# Reading a nanobody's interface with ribosomal protein uL18

The surface this nanobody covers lies across two helices and a neighbouring loop of bacterial uL18, a protein of the large ribosomal subunit. It mixes charged, polar and hydrophobic side chains.

Target sequence: MSTRLIKKNRSKKKLDYDQHVVVVYRSNKNIVAQLIEPKTKKTLATANSYQEKGTKIERSTKVGLKMADIIKKKKITKVLFDRNGYLYHGRVKALAESIRENNVNI

Starting nanobody (VHH): QVQLVESGGGLVRPGGSLRLSCAASGSPVSKLSMGWYRQAPGKQRELVARIYLNGVPLYADSVKGRFTISRDNAKNAVYLQMNSLKPEDTAVYYCNAKELSGGIREYWGQGTQVTVSS

Predicted complex (target, then binder):
Amino acid sequence: MSTRLIKKNRSKKKLDYDQHVVVVYRSNKNIVAQLIEPKTKKTLATANSYQEKGTKIERSTKVGLKMADIIKKKKITKVLFDRNGYLYHGRVKALAESIRENNVNI
Amino acid sequence: QVQLVESGGGLVRPGGSLRLSCAASGSPVSKLSMGWYRQAPGKQRELVARIYLNGVPLYADSVKGRFTISRDNAKNAVYLQMNSLKPEDTAVYYCNAKELSGGIREYWGQGTQVTVSS
Repeated sequence: MSTRLIKKNRSKKKLDYDQHVVVVYRSNKNIVAQLIEPKTKKTLATANSYQEKGTKIERSTKVGLKMADIIKKKKITKVLFDRNGYLYHGRVKALAESIRENNVNI
Repeated sequence: QVQLVESGGGLVRPGGSLRLSCAASGSPVSKLSMGWYRQAPGKQRELVARIYLNGVPLYADSVKGRFTISRDNAKNAVYLQMNSLKPEDTAVYYCNAKELSGGIREYWGQGTQVTVSS
């Protein structure tokens, strides 16, 4: 099992409680955030970078803004952040910080 | 505790320019997510521009291409350069800062009046 997969499994166990979760998926060109309903694990909404312009950091920041807006419109007040085994830096950090900078506490 | 003091508002003719300043104390601006909001009479306060912690700027569609937000760490200030001003830009402009250490703490300045009129 790869180091990232091991870290991913540990992160998932920590977040199996009764809270909404924002989970991150990262590829070389794009980043995606999904809002997951607790217990059912259904995807409630998705925000992605596919049509965003700018550097990878700028695009990740915009994905965070889009996700924060979705969370606020759904009136969800408490959300956990699942870095999905990725290190908390670069694009993943930019996305997460953007959510917090738009008044969603993760 | 963070304190914000705006300056640079005033009366200007359409097509003119103004530069708003927001001086911060109590925290380096490099540790703050800062932005400018405005409120015209009878309207809700709206975001004009924000500069994220990572330096990425965000602009409202109505001001994109005319306004520029910037951060000066040495002077511990954030600026809003407003070019090609229109009567619709008339409002009280407020500086906002968010401090993310621990929870999210939000601070507002007192506001500065911008009036664009013949």

Every structure and binding effect here comes from computation, not experiment. Numbering runs sequentially along each chain, without an antibody scheme. Mutations are always in the binder, and each design is compared with the parent sequence, the best found up to that point.

## Design 1: S33M+Y52F+K98R

Problem: Binder S33 (CDR1) and K98 (CDR3) hydrogen-bond to target E101, and Y52 (CDR2) to target N102. How does S33M+Y52F+K98R alter predicted recognition?

Solution: Recognition worsens greatly, and no reliable binding mode emerges. Losing two hydroxyls and crowding E101 could both matter, but the effects cannot be separated.

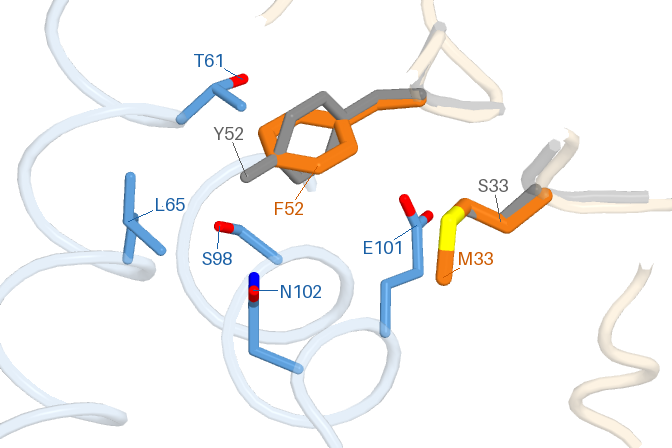
Y52F and S33M near target T61, E101 and N102, with old side chains gray, new ones orange and target residues blue. The close-ups each come from a single predicted structure, whose polar contacts are dashed; the description keeps to bonds found in a majority of the models.

## Design 2: V56Y

Problem: V56 in CDR2 rests against target E58 and T61. Is V56Y predicted to be affinity-enhancing, affinity-reducing or affinity-neutral?

Solution: Affinity-reducing. Tyrosine also reaches target K62, and binder N54 gains contact with target I57. These added contacts do not explain the decline.

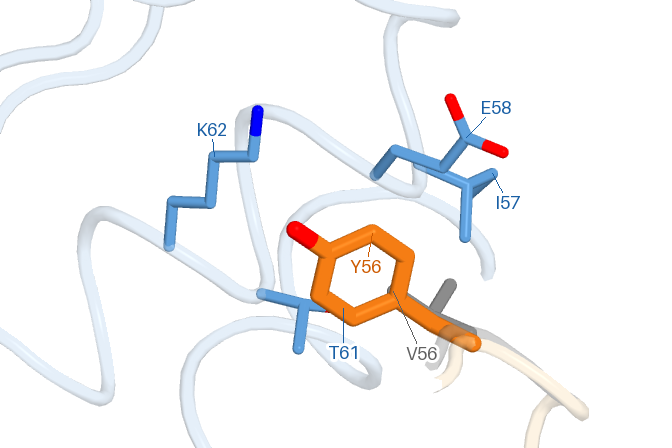
V56Y with target I57, E58, T61 and K62.

## Design 3: I104F

Problem: I104 in CDR3 lies against target R100, N103 and N105. Is the I104F variant expected to outperform the parent sequence?

Solution: No, it underperforms. Phenylalanine only grazes R100 and N103, and binder L100 loses its backbone hydrogen bond to R100. The rigid ring may unsettle CDR3.

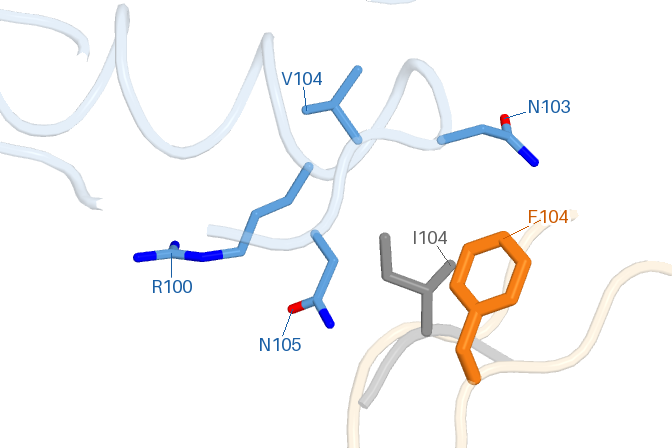
I104F with target R100, N103 and N105.

## Design 4: I104V

Problem: I104V shortens the side chain touching target R100, N103 and N105. How does modelled recognition change?

Solution: Recognition worsens. Valine retains only R100, probably because it is too short to reach along the target loop.

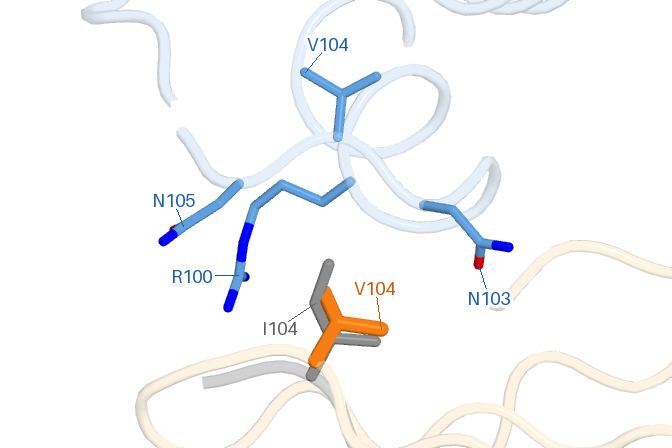
I104V with target R100, N103 and N105.

## Design 5: L53K

Problem: L53 in CDR2 leans on target E101 and hydrogen-bonds to it through the backbone. How would you categorise the predicted effect of L53K on affinity?

Solution: Affinity-reducing. Lysine keeps the backbone bond and forms a salt bridge with target E97, but stops leaning on E101, while binder I104 loses target N105. An exposed salt bridge competes with water and may not repay the loss of leucine.

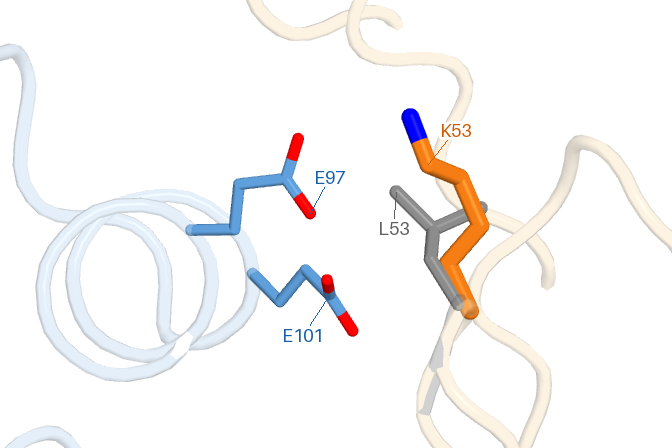
L53K with target E97 and E101.

## Design 6: N54A+V56Y+I104L

Problem: N54 in CDR2 hydrogen-bonds to target T61, V56 touches E58 and T61, and I104 meets R100, N103 and N105. Is N54A+V56Y+I104L predicted to outperform the parent sequence?

Solution: Yes, and it becomes the parent sequence. A54 brushes target I57, T61 and A94, Y56 adds K62, and L104 lightly meets R100 and N103. Binder Y52 now nestles against target N102, and binder L100 against E97. Since V56Y alone is unfavourable, its partners appear to matter. Perhaps the small alanine lets CDR2 settle, though neither partner is tested alone.

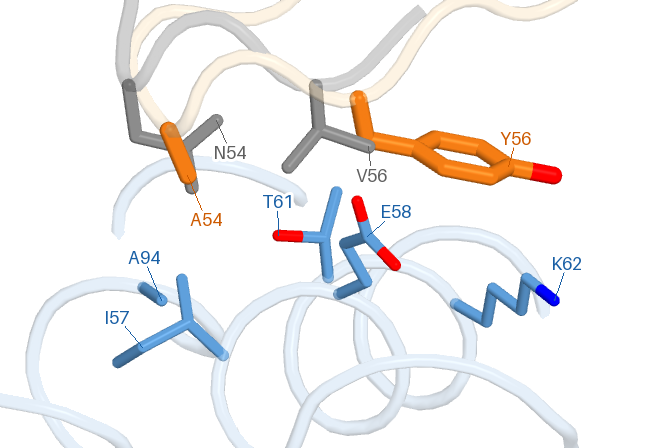
V56Y and N54A with target I57, E58, T61, K62 and A94.

## Design 7: Y52L+Y56N+L104Y

Problem: Binder Y52 touches target T61, S98, E101 and N102, Y56 covers E58, T61 and K62, and L104 skims R100 and N103. What does Y52L+Y56N+L104Y do to predicted recognition?

Solution: Recognition worsens sharply, leaving the placement uncertain. Removing both CDR2 rings plausibly strips away contact surface, although L104Y may contribute.

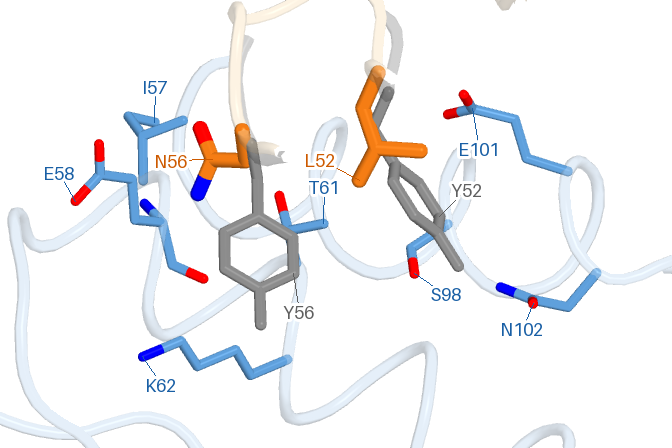
Y52L and Y56N laid onto the earlier design's pose, near target E58, T61, K62 and E101.

## Design 8: S33R+Y56F+L100F

Problem: Binder S33 hydrogen-bonds to target E101, Y56 covers E58, T61 and K62, and L100 in CDR3 sits against E97, R100 and E101. Is S33R+Y56F+L100F expected to enhance, reduce or preserve affinity?

Solution: It is strongly affinity-reducing, with no dependable docking. Arginine might seem suited to a glutamate, but it and F100 may overfill the space around E101. Y56F cannot be judged separately.

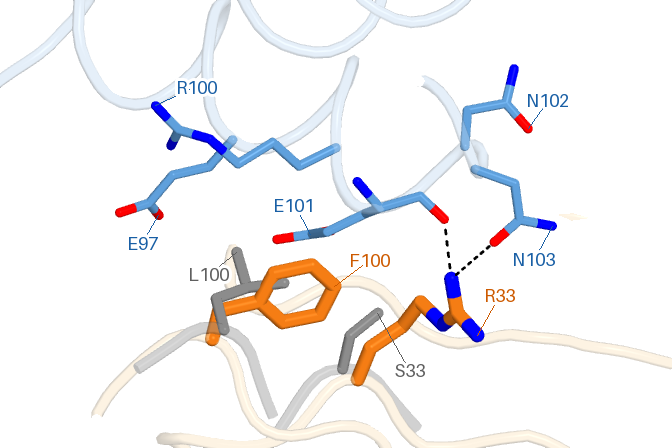
L100F and S33R with target E97, R100 and E101.

## Design 9: L53K

Problem: Binder L53 now touches target E97 as well as E101. In this background, does L53K outperform the parent sequence in modelled binding?

Solution: No, it underperforms badly. Lysine again pairs with E97 and keeps the backbone bond to E101, but also approaches target K93. Repulsion may add to the cost of replacing leucine.

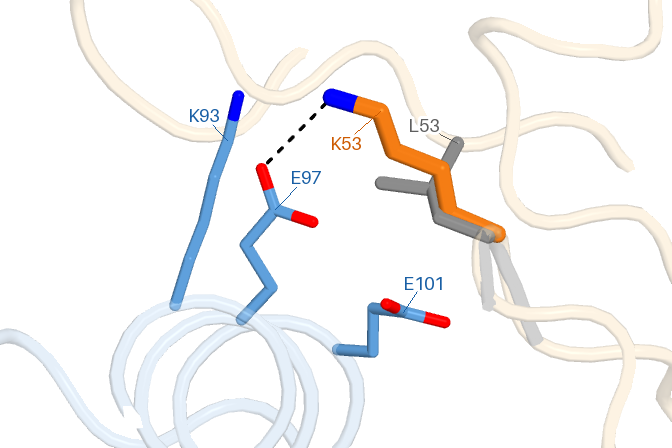
L53K with target K93, E97 and E101.

## Design 10: Y52W

Problem: Binder Y52 contacts target T61, S98 and E101 and hydrogen-bonds to N102. How does Y52W alter computed recognition?

Solution: Recognition worsens greatly, and the complex cannot be modelled with confidence. Tryptophan is bulkier and lacks the hydroxyl, so an aromatic ring alone seems insufficient.

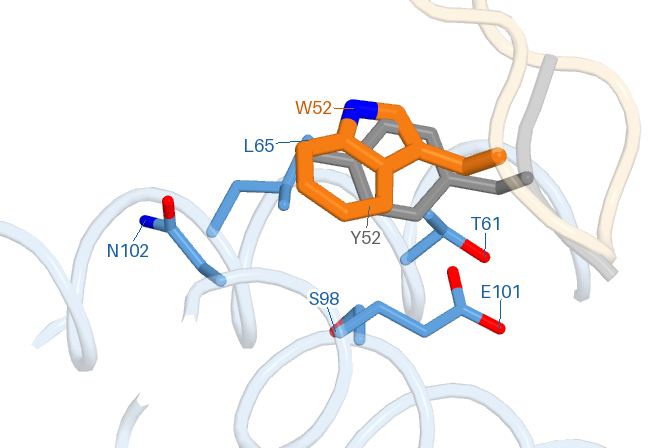
Y52W with target T61, L65, S98, E101 and N102.

## Design 11: Y56K

Problem: Binder Y56 spans target E58, T61 and K62. Which predicted affinity category fits Y56K?

Solution: Strongly affinity-reducing, with no trustworthy placement. Lysine could pair with E58, but it would face K62 and probably cannot replace the ring's broad surface.

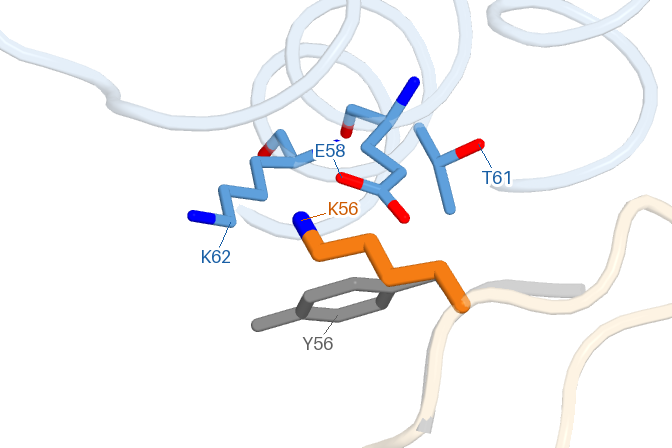
Y56K laid onto the earlier design's pose, with target E58, T61 and K62.

## Design 12: L53K+L58I+L100E

Problem: Binder L53 and L100 both touch target E97 and E101, while L58 in CDR2 meets target L65. Is L53K+L58I+L100E predicted to outperform the parent sequence?

Solution: No, it falls far behind and finds no convincing orientation. L53K is already unfavourable alone, and L100E likely adds repulsion from the target glutamates. The part L58I plays is unknown.

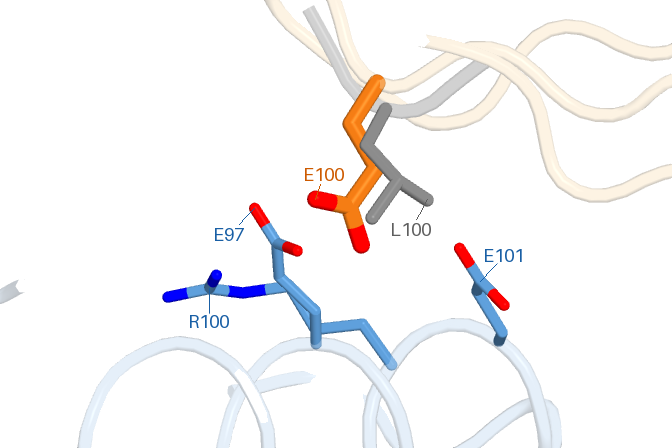
L100E with target E97, R100 and E101.

## Design 13: L58Y

Problem: Binder L58 makes a hydrophobic contact with target L65. How does L58Y affect predicted recognition?

Solution: Recognition improves, and L58Y joins the parent sequence. Y58 has no persistent target contact, and binder Y52 loses target S98 and N102, hydrogen bond included. The contacts do not account for the gain.

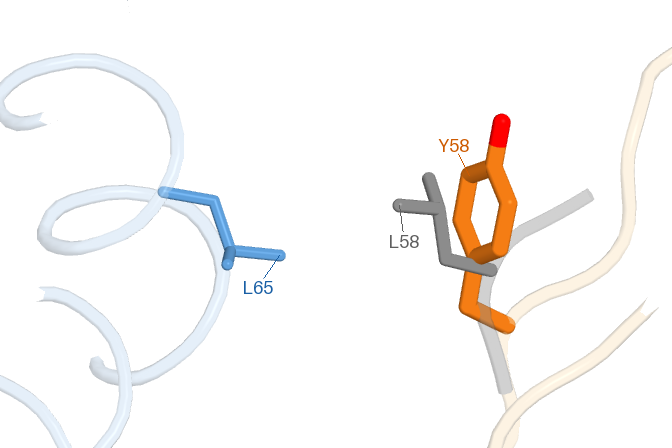
L58Y with target L65.

## Design 14: P57A

Problem: P57 in CDR2 makes no lasting contact with the target. Categorise P57A by its expected effect on affinity.

Solution: Affinity-enhancing, so it is carried forward. A57 also stays off the target, but neighbouring Y56 now reaches target L65. Removing proline's backbone constraint may let the tyrosine settle further along the helix.

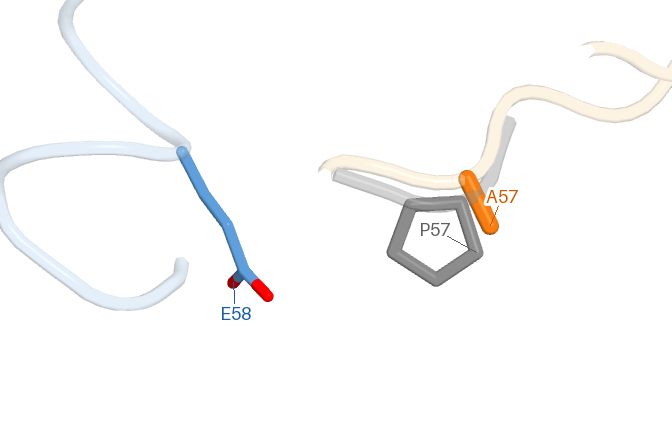
P57A with target E58.

## Design 15: K31R+L53R+Y56V

Problem: K31 in CDR1 has no stable target contact, L53 touches target E97 and E101, and Y56 covers E58, T61, K62 and L65. Is K31R+L53R+Y56V expected to outperform the parent sequence?

Solution: No, it underperforms by a wide margin. R31 stays clear, R53 forms a salt bridge with E97, and V56 misses L65. Binder A54 trades target A94 for T61, Y52 loses T61, and L100 loses its backbone bond to R100. The disturbance seems to spread across both helices, with no single cause isolated.

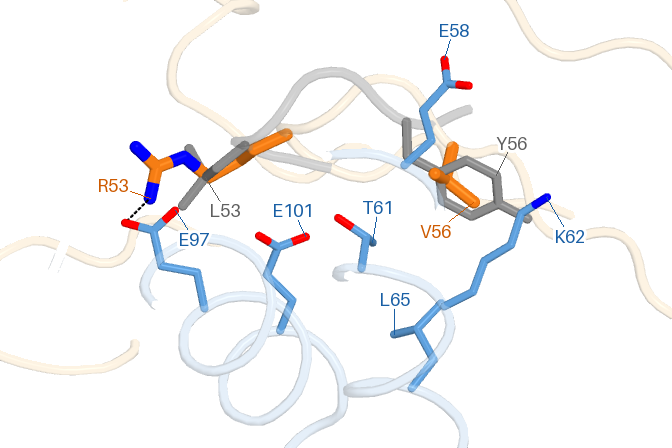
Y56V and L53R with target E58, T61, K62, L65, E97 and E101.

## Design 16: Y56S

Problem: Binder Y56 lies along target E58, T61, K62 and L65. How does Y56S change modelled recognition?

Solution: Recognition worsens severely, and no binding mode is well supported. Serine keeps a hydroxyl but is presumably too small to cover this stretch.

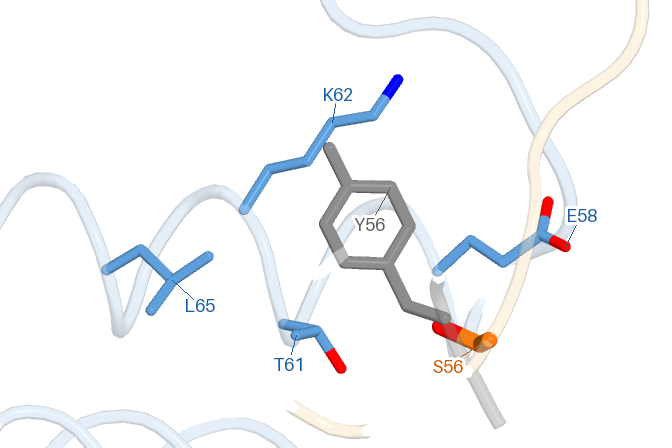
Y56S with target E58, T61, K62 and L65.

## Design 17: Y56H

Problem: Y56H puts a different ring where tyrosine meets target E58, T61, K62 and L65. Is the predicted effect affinity-enhancing, affinity-reducing or affinity-neutral?

Solution: Strongly affinity-reducing, and the docking is unresolved. Smaller and more polar, histidine may fit poorly against L65 and the hydrocarbon portions of E58 and K62.

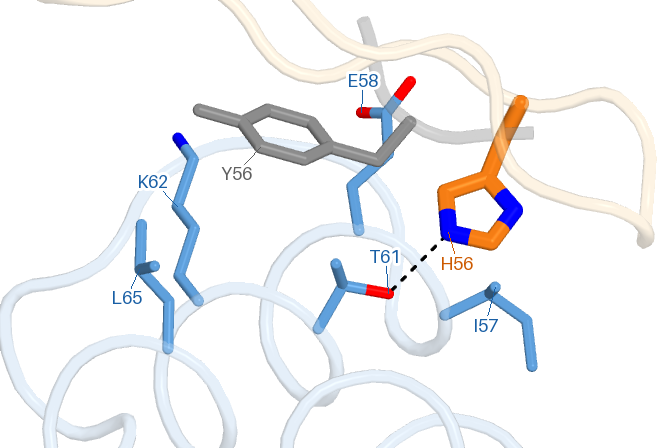
Y56H with target I57, E58, T61, K62 and L65.

## Design 18: E99S

Problem: E99 in CDR3 lies between binder K98 and L100 but has no sustained target contact. Does E99S outperform the parent sequence in computed binding?

Solution: No, they perform about alike, and the parent sequence stays. Serine makes no lasting contact either, suggesting that this side chain contributes little.

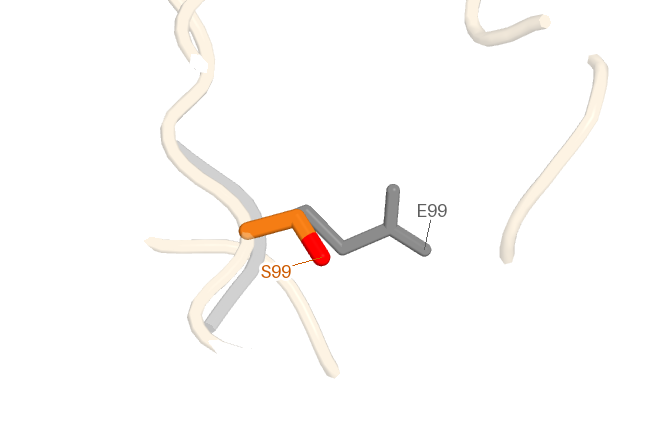
E99S, with no target residue close enough to be drawn.

## Design 19: L53R

Problem: Binder L53 rests on target E97 and E101, with a backbone hydrogen bond to E101. How does L53R alone alter predicted recognition?

Solution: Recognition worsens. Arginine preserves the E101 interactions and forms a salt bridge with E97, but sits near target K93. As with lysine, the charge pair apparently fails to make up for a compact hydrophobic side chain.

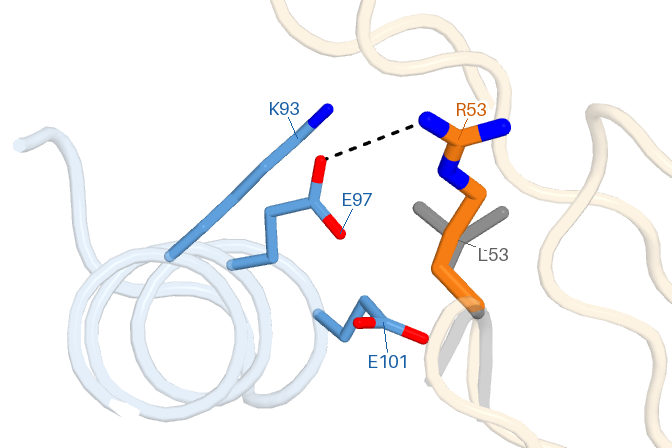
L53R with target K93, E97 and E101.

## What this target wants from a binder

The best sequence is design 14, carrying N54A+V56Y+P57A+L58Y+I104L. It is predicted to bind far better than the starting nanobody, with a confidently modelled interface.

Final sequence: QVQLVESGGGLVRPGGSLRLSCAASGSPVSKLSMGWYRQAPGKQRELVARIYLAGYAYYADSVKGRFTISRDNAKNAVYLQMNSLKPEDTAVYYCNAKELSGGLREYWGQGTQVTVSS

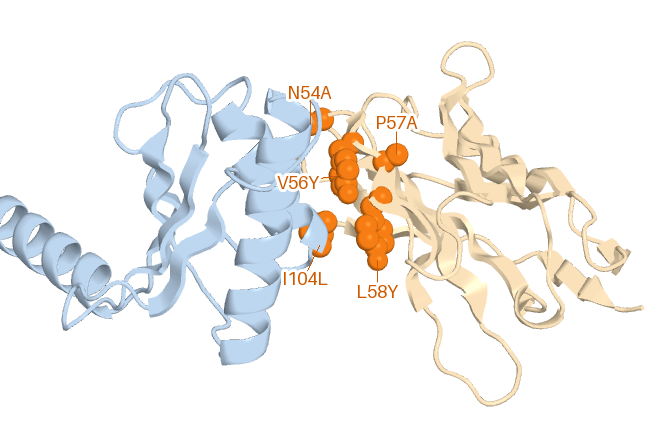
The whole final complex, with the target pale blue, the binder pale orange and side chains that differ from the start as orange spheres.

The predictions favour a binder built around target E101. Binder S33, K98 and the backbone of L53 hydrogen-bond to it, and K98 also bonds to target N103. Leucines at binder positions 53 and 100 cover target E97 and E101, with the L100 backbone bonding to R100. Keeping S33, K98 and L100 is the cautious choice, although they are only ever mutated in combinations.

On the other helix, the predictions favour tyrosines: binder Y52 against target T61 and L65 while still touching E101, and Y56 along E58, T61, K62 and L65. Y56 depends on its setting and helps only in company, here with a small A54 beside target A94 and an aliphatic L104 beside N103. Binder A57 and Y58 are favoured without steady contacts of their own.

The predictions argue against lysine or arginine at binder position 53, tryptophan at 52, lysine, serine or histidine at 56, and phenylalanine or valine at 104. Although this surface carries many charges, it appears to reward well-fitted hydrophobic and aromatic side chains around the existing E101 hydrogen bonds more than added salt bridges.